Biochemist: The target is an unannotated bacterial protein, or possibly one domain of it, and the binder is a nanobody.

Target sequence: MSELDITVKDVSGAQRQEVTVPGNAAALKIIAALVNQMNLPVNSPDNTPMSYKFHHEETGRQIKDEMTLLEAGVSNGDSLRLVPEIVAG

Starting nanobody: QVQLVESGGGSVQAGGSLRLSCAASGTSYLIFAFGWFRQAPGKEREGVAALVIFDGKTYYADSVKGRFTVSLDNAKNTVYLQMNSLKPEDTALYYCAAITWESDNPLDKGYPTYWGQGTQVTVSA

Structure prediction before any mutation:
Amino acid sequence: MSELDITVKDVSGAQRQEVTVPGNAAALKIIAALVNQMNLPVNSPDNTPMSYKFHHEETGRQIKDEMTLLEAGVSNGDSLRLVPEIVAG
Amino acid sequence: QVQLVESGGGSVQAGGSLRLSCAASGTSYLIFAFGWFRQAPGKEREGVAALVIFDGKTYYADSVKGRFTVSLDNAKNTVYLQMNSLKPEDTALYYCAAITWESDNPLDKGYPTYWGQGTQVTVSA
Repeated sequence: MSELDITVKDVSGAQRQEVTVPGNAAALKIIAALVNQMNLPVNSPDNTPMSYKFHHEETGRQIKDEMTLLEAGVSNGDSLRLVPEIVAG
Repeated sequence: QVQLVESGGGSVQAGGSLRLSCAASGTSYLIFAFGWFRQAPGKEREGVAALVIFDGKTYYADSVKGRFTVSLDNAKNTVYLQMNSLKPEDTALYYCAAITWESDNPLDKGYPTYWGQGTQVTVSA
């Protein structure tokens, strides 16, 4: 399966990382690995759990957790933003 | 490139403990799992312990289950192997490994993409 070279940004733009990922891995698994590797917070400041979603800058669309990046139309050189969402819990 | 640097190896008597560390650096590939492997003289490299980042699930070879514990300190990007109740048959060169793709069997020596240089563990009777 093809590898993808992408730029990953946090929502603030303060963290930016260029990484190579497998294009056939589910977005959820890539997100979990990135949250770990970029040391992103998993709780909001008021201690509420958060999850992250990929936003594909080139299409303006959120990538569903179960989709692969290739299925979502991500190409080499594309930018993905990790946007936190509060988890109901 | 992912660079892996092991430390913590040494010589101990049977029944002793050691803690191995593996510091990961480099950000060109996304790491999905870390593994510890070992190779004794004249034997094939074998999986010892592994940790999958997505769900935190850990895997152990039967020969070390209950004695060894793998863990991850994500703030330091460091994976550990705590080795308790060491036996002479645990004597080997221990390697840290990074898996940069999805793996359902992270103890298989064919899955890691990057390997450390290894740290020697010697257990005397």

Where is the site?

Structural biologist: It spans target strands carrying Glu3 and Gln17 to Pro22, a helical stretch from Lys29 to Gln37, and nearby loops. All structures and binding effects here are computed, not measured. Numbering is sequential along each chain and follows no antibody scheme.

Biochemist: Each variant is compared with the baseline, the best design so far. What does S28R in the nanobody's CDR1 do?

Structural biologist: Ser28 makes a backbone-to-backbone hydrogen bond with target Thr20. Predicted binding is about the same, so serine stays. Arginine keeps that bond, which does not involve the side chain.

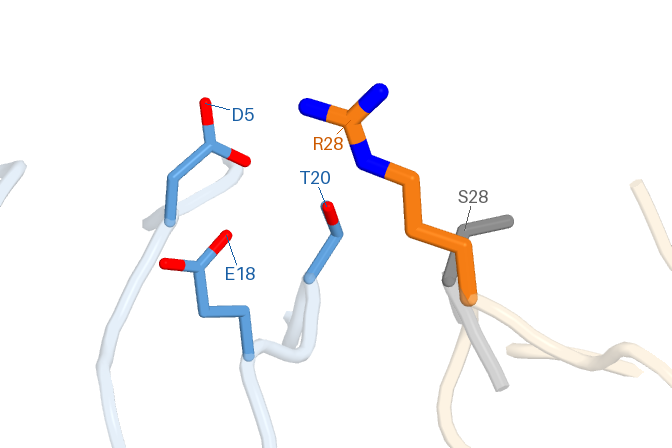
S28R near target Asp5, Glu18 and Thr20, with the old side chain gray, the new one orange and target residues blue. Each close-up shows one of several predicted models, with close polar atoms joined by dashes; the text counts only contacts that most of the models share.

Biochemist: And E102D, in CDR3?

Structural biologist: Glu102 touches target Ala25 and forms a salt bridge with Lys29. The variant is a better predicted binder and becomes the baseline. Asp102 gives up Ala25 but keeps the bridge; perhaps the shorter acid pairs with lysine at less cost in flexibility.

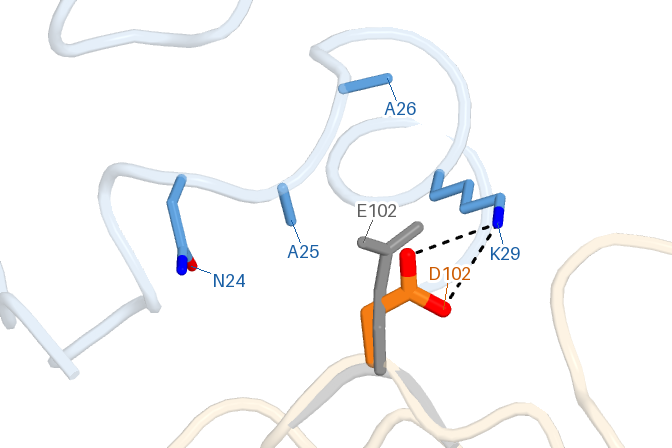
E102D beside target Ala25 and Lys29.

Biochemist: What about L30Y with D102E?

Structural biologist: Leu30 bonds to the backbone of target Thr20 and nestles among Val21, Ile30, Ala33, Leu34 and Gln37, while Asp102 pairs with target Lys29. This variant is predicted to bind far worse, and cannot be placed reliably. Glutamate was workable before, so I suspect tyrosine overfills that largely hydrophobic pocket, though its effect is not isolated.

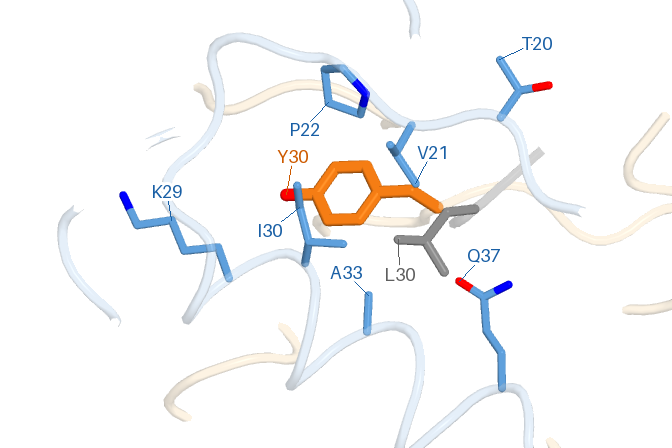
L30Y among target Val21, Ile30, Ala33 and Gln37.

Biochemist: How does I53Y in CDR2 fare?

Structural biologist: Ile53 rests against target Asn36. Tyrosine makes a poorer predicted binder. It reaches Ala33 as well, but binder Tyr29 and Ile31 lose their backbone hydrogen bonds to target Gln37, suggesting that the ring displaces CDR1.

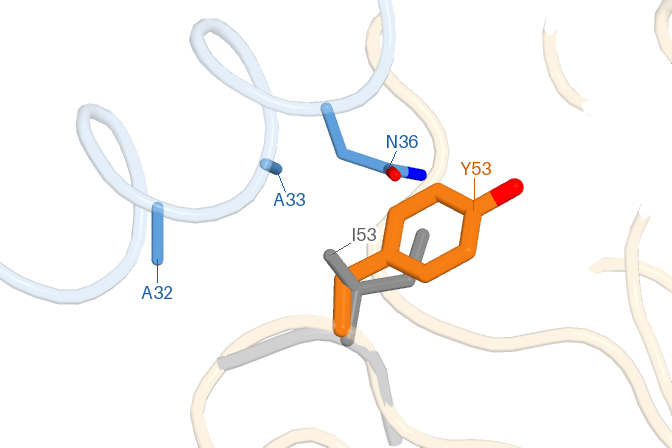
I53Y near target Ala32, Ala33 and Asn36.

Biochemist: And F32L, in CDR1?

Structural biologist: Phe32 contacts target Pro22, Ala25, Lys29 and Ile30. The variant is predicted to bind better and is carried forward. Leu32 retains only Pro22, while binder Asp102 now reaches target Ala25. A smaller hydrophobic group may let the loops settle more comfortably.

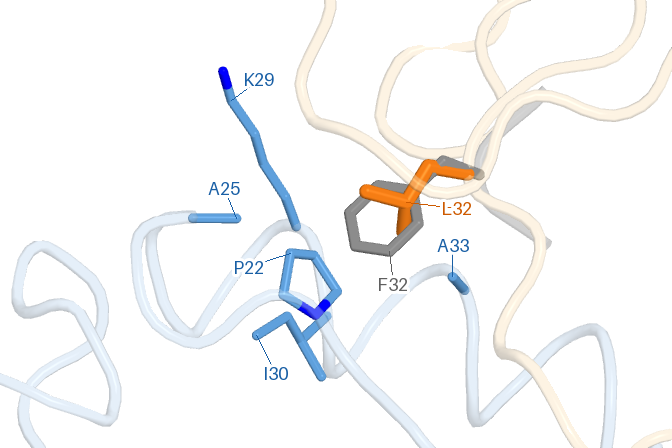
F32L beside target Pro22, Ala25, Lys29 and Ile30.

Biochemist: What happens with I31T, L32Y and D102L together?

Structural biologist: Ile31 has a backbone hydrogen bond to target Gln37, Leu32 meets target Pro22, and Asp102 meets target Ala25 and Lys29. The result is a far poorer predicted binder with no dependable placement. Removing the salt bridge and restoring a ring at 32 could both hurt, but the substitutions cannot be separated.

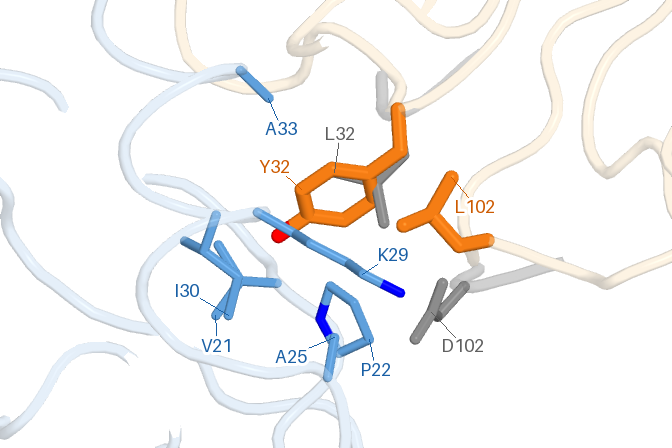
D102L and L32Y laid onto the earlier design's pose, near target Pro22, Ala25 and Lys29.

Biochemist: And F54S with P112V?

Structural biologist: Phe54 in CDR2 lies against target Leu28, Lys29 and Ala32; Pro112 in CDR3 has no lasting contact. Predicted binding is essentially unchanged, and the baseline stands. Ser54 touches only Lys29 and Val112 stays off the target, so the ring seems dispensable in this combination.

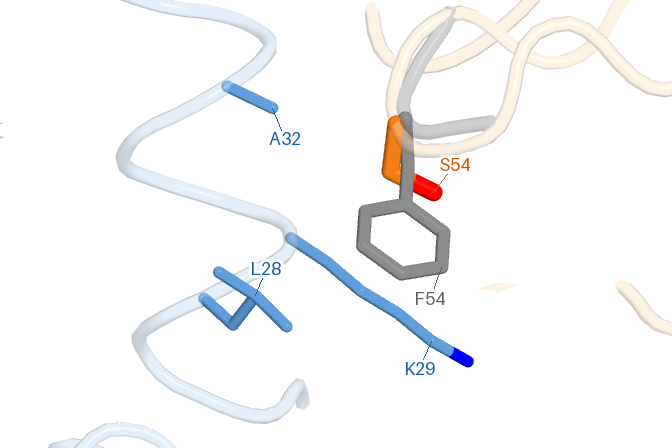
F54S near target Leu28, Lys29 and Ala32.

Biochemist: What does D102G do?

Structural biologist: Asp102 touches target Ala25 and bridges to Lys29. With glycine, the nanobody is predicted to bind worse. Both contacts disappear, which supports a real contribution from the charge pair, although glycine may also loosen the loop.

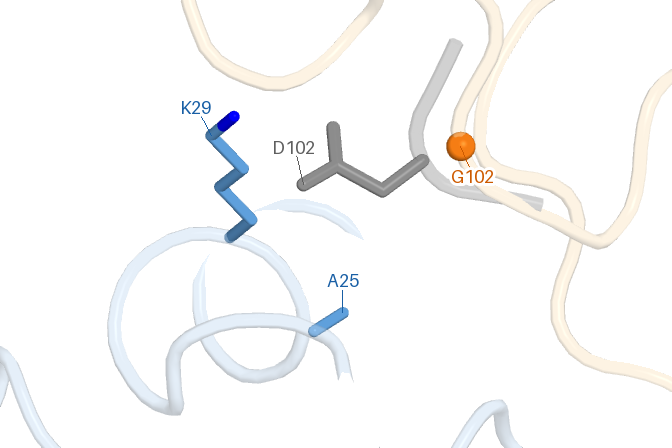
D102G beside target Ala25 and Lys29.

Biochemist: And F34Y?

Structural biologist: Phe34 in CDR1 makes no consistent contact with the target. The variant is a comparable predicted binder and is not kept. Tyrosine makes none either, so its hydroxyl presumably has nothing to add.

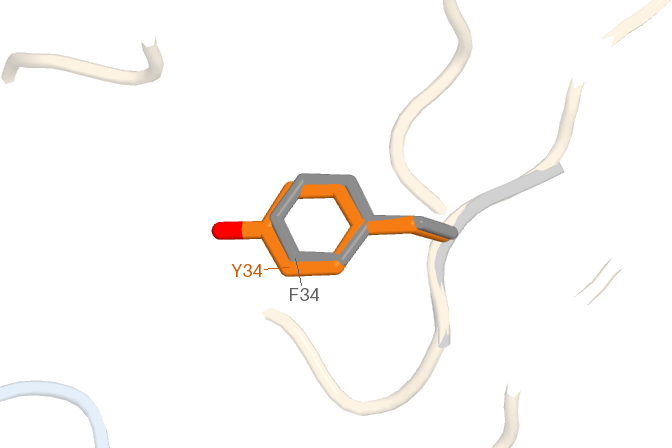
F34Y, with no target residue close enough to draw.

Biochemist: How about F54L?

Structural biologist: Phe54 again starts against target Leu28, Lys29 and Ala32. Leucine gives a far poorer predicted binder. It touches the same residues, so the contacts do not explain this, especially as the smaller serine was tolerated.

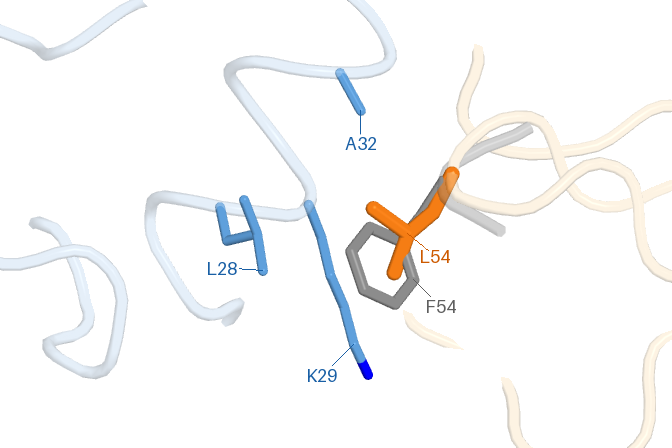
F54L near target Leu28, Lys29 and Ala32.

Biochemist: What of Y29K, L30F and L32Y, all in CDR1?

Structural biologist: Tyr29 touches target Thr20 and has a backbone hydrogen bond to Gln37, Leu30 fills the pocket between strand and helix, and Leu32 meets target Pro22. The combination is predicted to bind far worse, and no trustworthy complex emerges. Rings at 30 and 32 may crowd the interface, but no single substitution can be blamed.

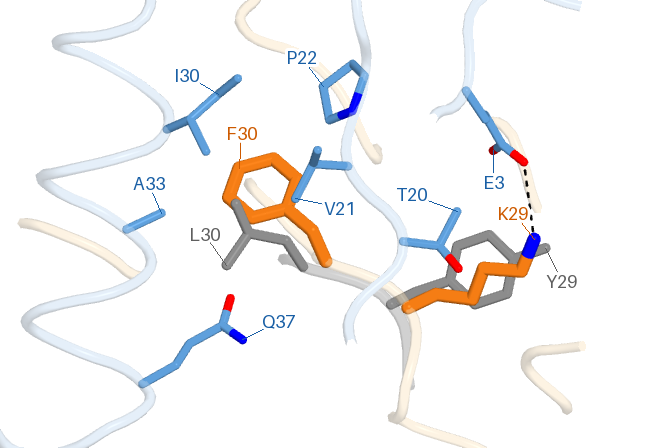
L30F and Y29K near target Glu3, Thr20, Val21 and Gln37.

Biochemist: And L30M alone?

Structural biologist: Leu30 is surrounded by target Val21, Ile30, Ala33, Leu34 and Gln37. Methionine makes a far poorer predicted binder, whose position on the target is uncertain. Since it too is hydrophobic, the pocket probably selects for leucine's branched shape. That also fits the variants carrying tyrosine or phenylalanine here.

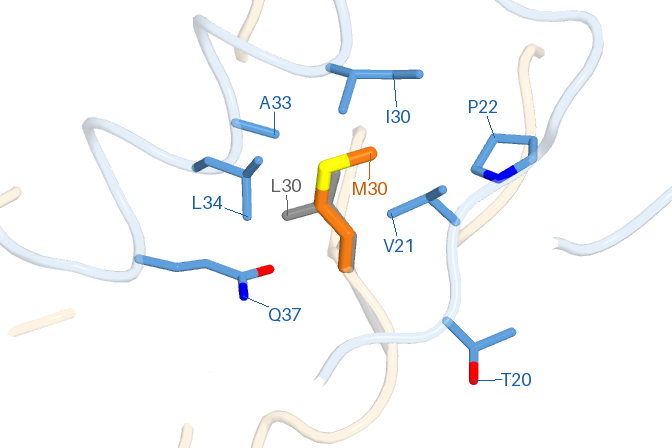
L30M among target Val21, Ile30, Ala33, Leu34 and Gln37.

Biochemist: What about S28G, I31P and F54S together?

Structural biologist: Ser28 and Ile31 make backbone hydrogen bonds to target Thr20 and Gln37 respectively, and Phe54 covers target Leu28, Lys29 and Ala32. This variant is predicted to bind better, and all three substitutions enter the baseline.

Gly28 keeps the Thr20 bond, Pro31 just grazes target Ala33 and Gln37, and Ser54 touches target Lys29. In the framework, Asn74 and Ala75 gain backbone hydrogen bonds to target Asn39, and Asn77 bonds to target Asn36. Meanwhile binder Tyr29, Ile53 and Asp102 lose their respective links to Gln37, Asn36 and Ala25. Glycine permits unusual backbone angles and proline restricts them, so a reshaped CDR1 may reseat the nanobody, but credit belongs to the set.

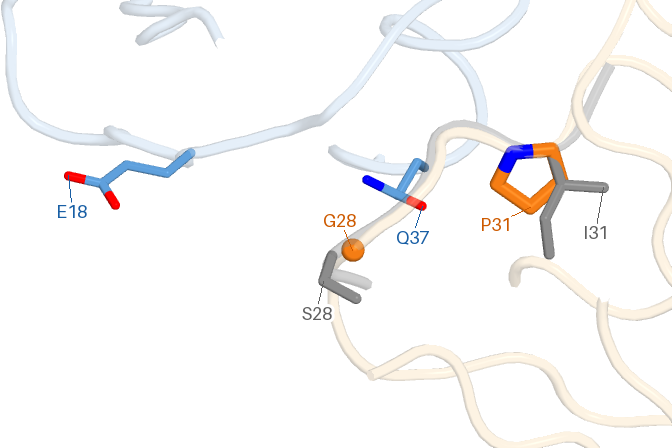
S28G and I31P near target Glu18 and Gln37.

Biochemist: What does reversing one of them, G28S, do?

Structural biologist: Gly28 pairs with the backbone of target Thr20. Restoring serine yields a far poorer predicted binder with no well-defined docking. Serine was acceptable earlier, so the loop may need glycine's freedom only in its new setting, perhaps because of Pro31.

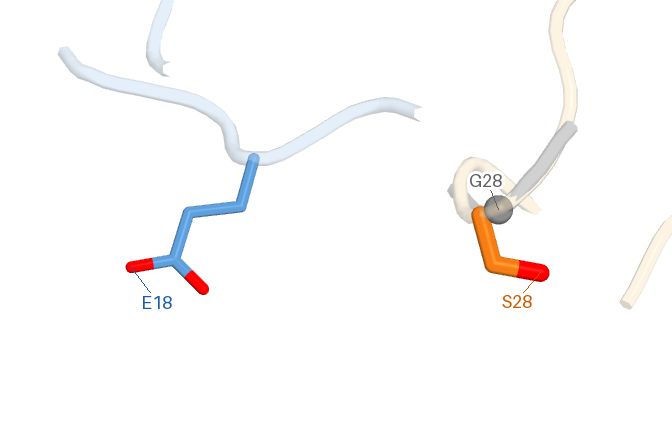
G28S beside target Glu18.

Biochemist: And G28S combined with S54Y and N105G?

Structural biologist: Gly28 bonds to target Thr20, Ser54 touches target Lys29, and Asn105 in CDR3 has no stable contact. The variant is predicted to bind far worse. Ser28 adds hydrogen bonding to Thr20, Tyr54 reaches target Leu28 and Lys29, and Gly105 stays clear. However, binder Leu32, Ile53 and Asn74 lose their respective links to Pro22, Ala33 and Asn39. Local gains seem to come at the expense of the wider fit, and G28S alone could account for the drop.

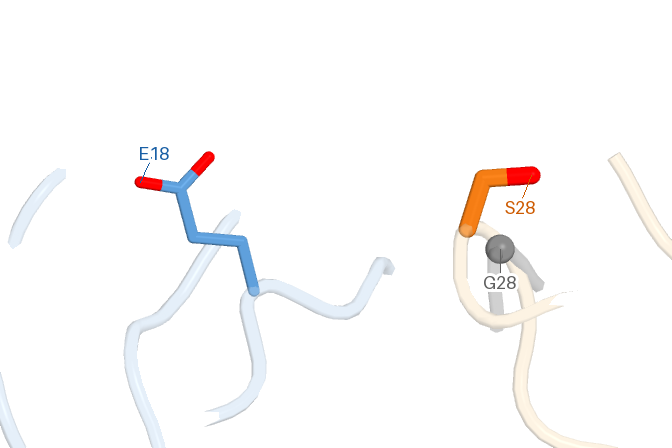
G28S in the combined variant, beside target Glu18.

Biochemist: How does S54R fare?

Structural biologist: Ser54 sits against target Lys29. Arginine gives a far poorer predicted binder that cannot be positioned with confidence. A long, positive side chain next to lysine plausibly brings both crowding and repulsion.

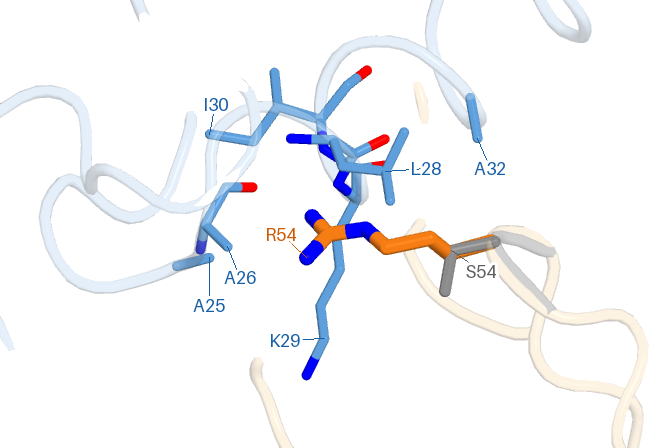
S54R laid onto the earlier design's pose, near target Leu28, Lys29 and Ala32.

Biochemist: And G28Q?

Structural biologist: Gly28 supplies that backbone bond to target Thr20. The glutamine variant is predicted to bind far worse, with no reliable arrangement. As with serine, this loop apparently resists a side chain here, although the starting loop accepted even arginine.

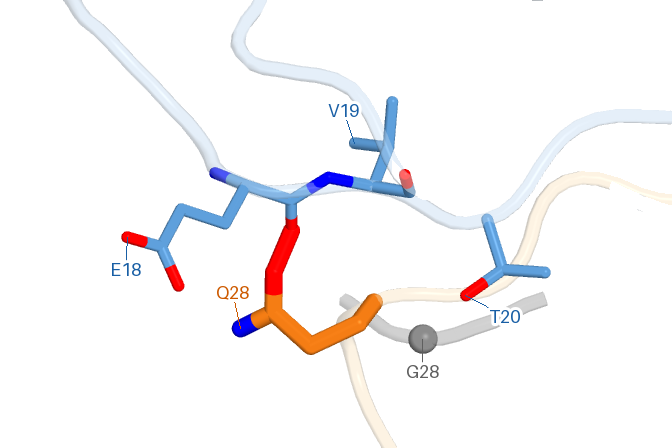
G28Q near target Glu18, Val19 and Thr20.

Biochemist: What about Y29R with P112V?

Structural biologist: In this baseline, Tyr29 lies against target Glu3 and Thr20 and hydrogen-bonds to Glu3; Pro112 has no regular contact. The pair makes a better predicted binder and is kept. Arg29 retains both neighbours and forms a salt bridge with Glu3, which binder Trp101 now touches too. Val112 remains off the target. The new charge pair is the likelier reason, though no variant isolates it.

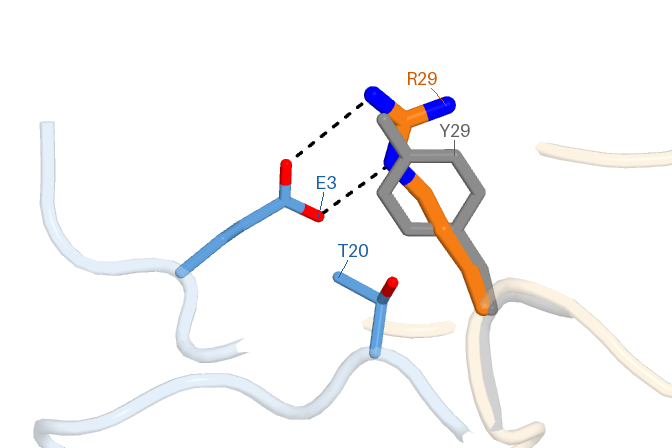
Y29R beside target Glu3 and Thr20.

Biochemist: And T100F, in CDR3?

Structural biologist: Thr100 only brushes target Pro22. With phenylalanine, the nanobody is predicted to bind far worse and has no convincing placement. There may be no room for a ring, but the contacts do not settle it.

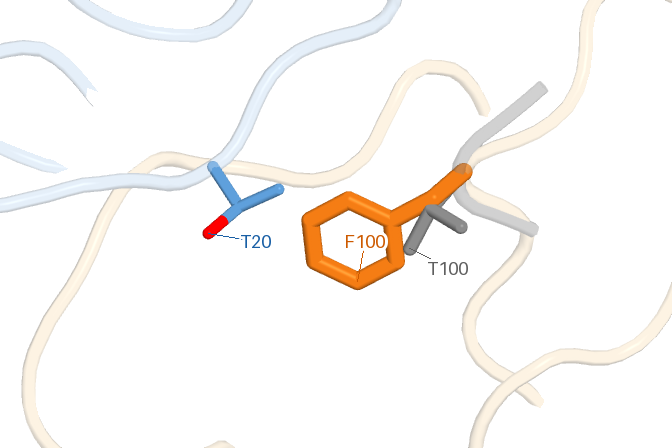
T100F laid onto the earlier design's pose, near target Thr20.

Biochemist: Which design comes out best overall?

Structural biologist: The one carrying S28G, Y29R, I31P, F32L, F54S, E102D and P112V. It is a far better predicted binder than the start, with a confidently modelled interface.

Final nanobody: QVQLVESGGGSVQAGGSLRLSCAASGTGRLPLAFGWFRQAPGKEREGVAALVISDGKTYYADSVKGRFTVSLDNAKNTVYLQMNSLKPEDTALYYCAAITWDSDNPLDKGYVTYWGQGTQVTVSA

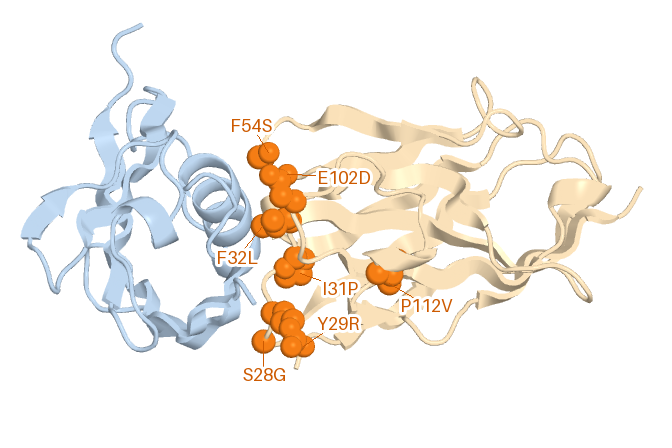
The final complex, with the target pale blue, the binder pale orange and side chains that differ from the start as orange spheres.

Biochemist: So what does this target want from a binder?

Structural biologist: The predictions favor a CDR1 whose backbone pairs with target Thr20 through positions 28 and 30, with Leu30 filling the pocket between strand and helix. They prefer leucine to phenylalanine at 32, against target Pro22, and glycine at 28 once Pro31 and Ser54 are present.

Around that core they favor complementary charges: Arg29 for target Glu3, with binder Trp101 alongside, and the short acid Asp102 for target Lys29. Binder Ile53 and Ser54 rest on the helix, while framework Asn74 and Asn77 engage target Asn36.

They argue against replacing Leu30, even with methionine, dropping the acid at 102, or giving 28 a side chain in the final loop. Tyrosine at 53, phenylalanine at 100, and leucine or arginine at 54 are also disfavored. On this surface, shape and charge pairing appear to matter more for predicted binding than touching additional residues.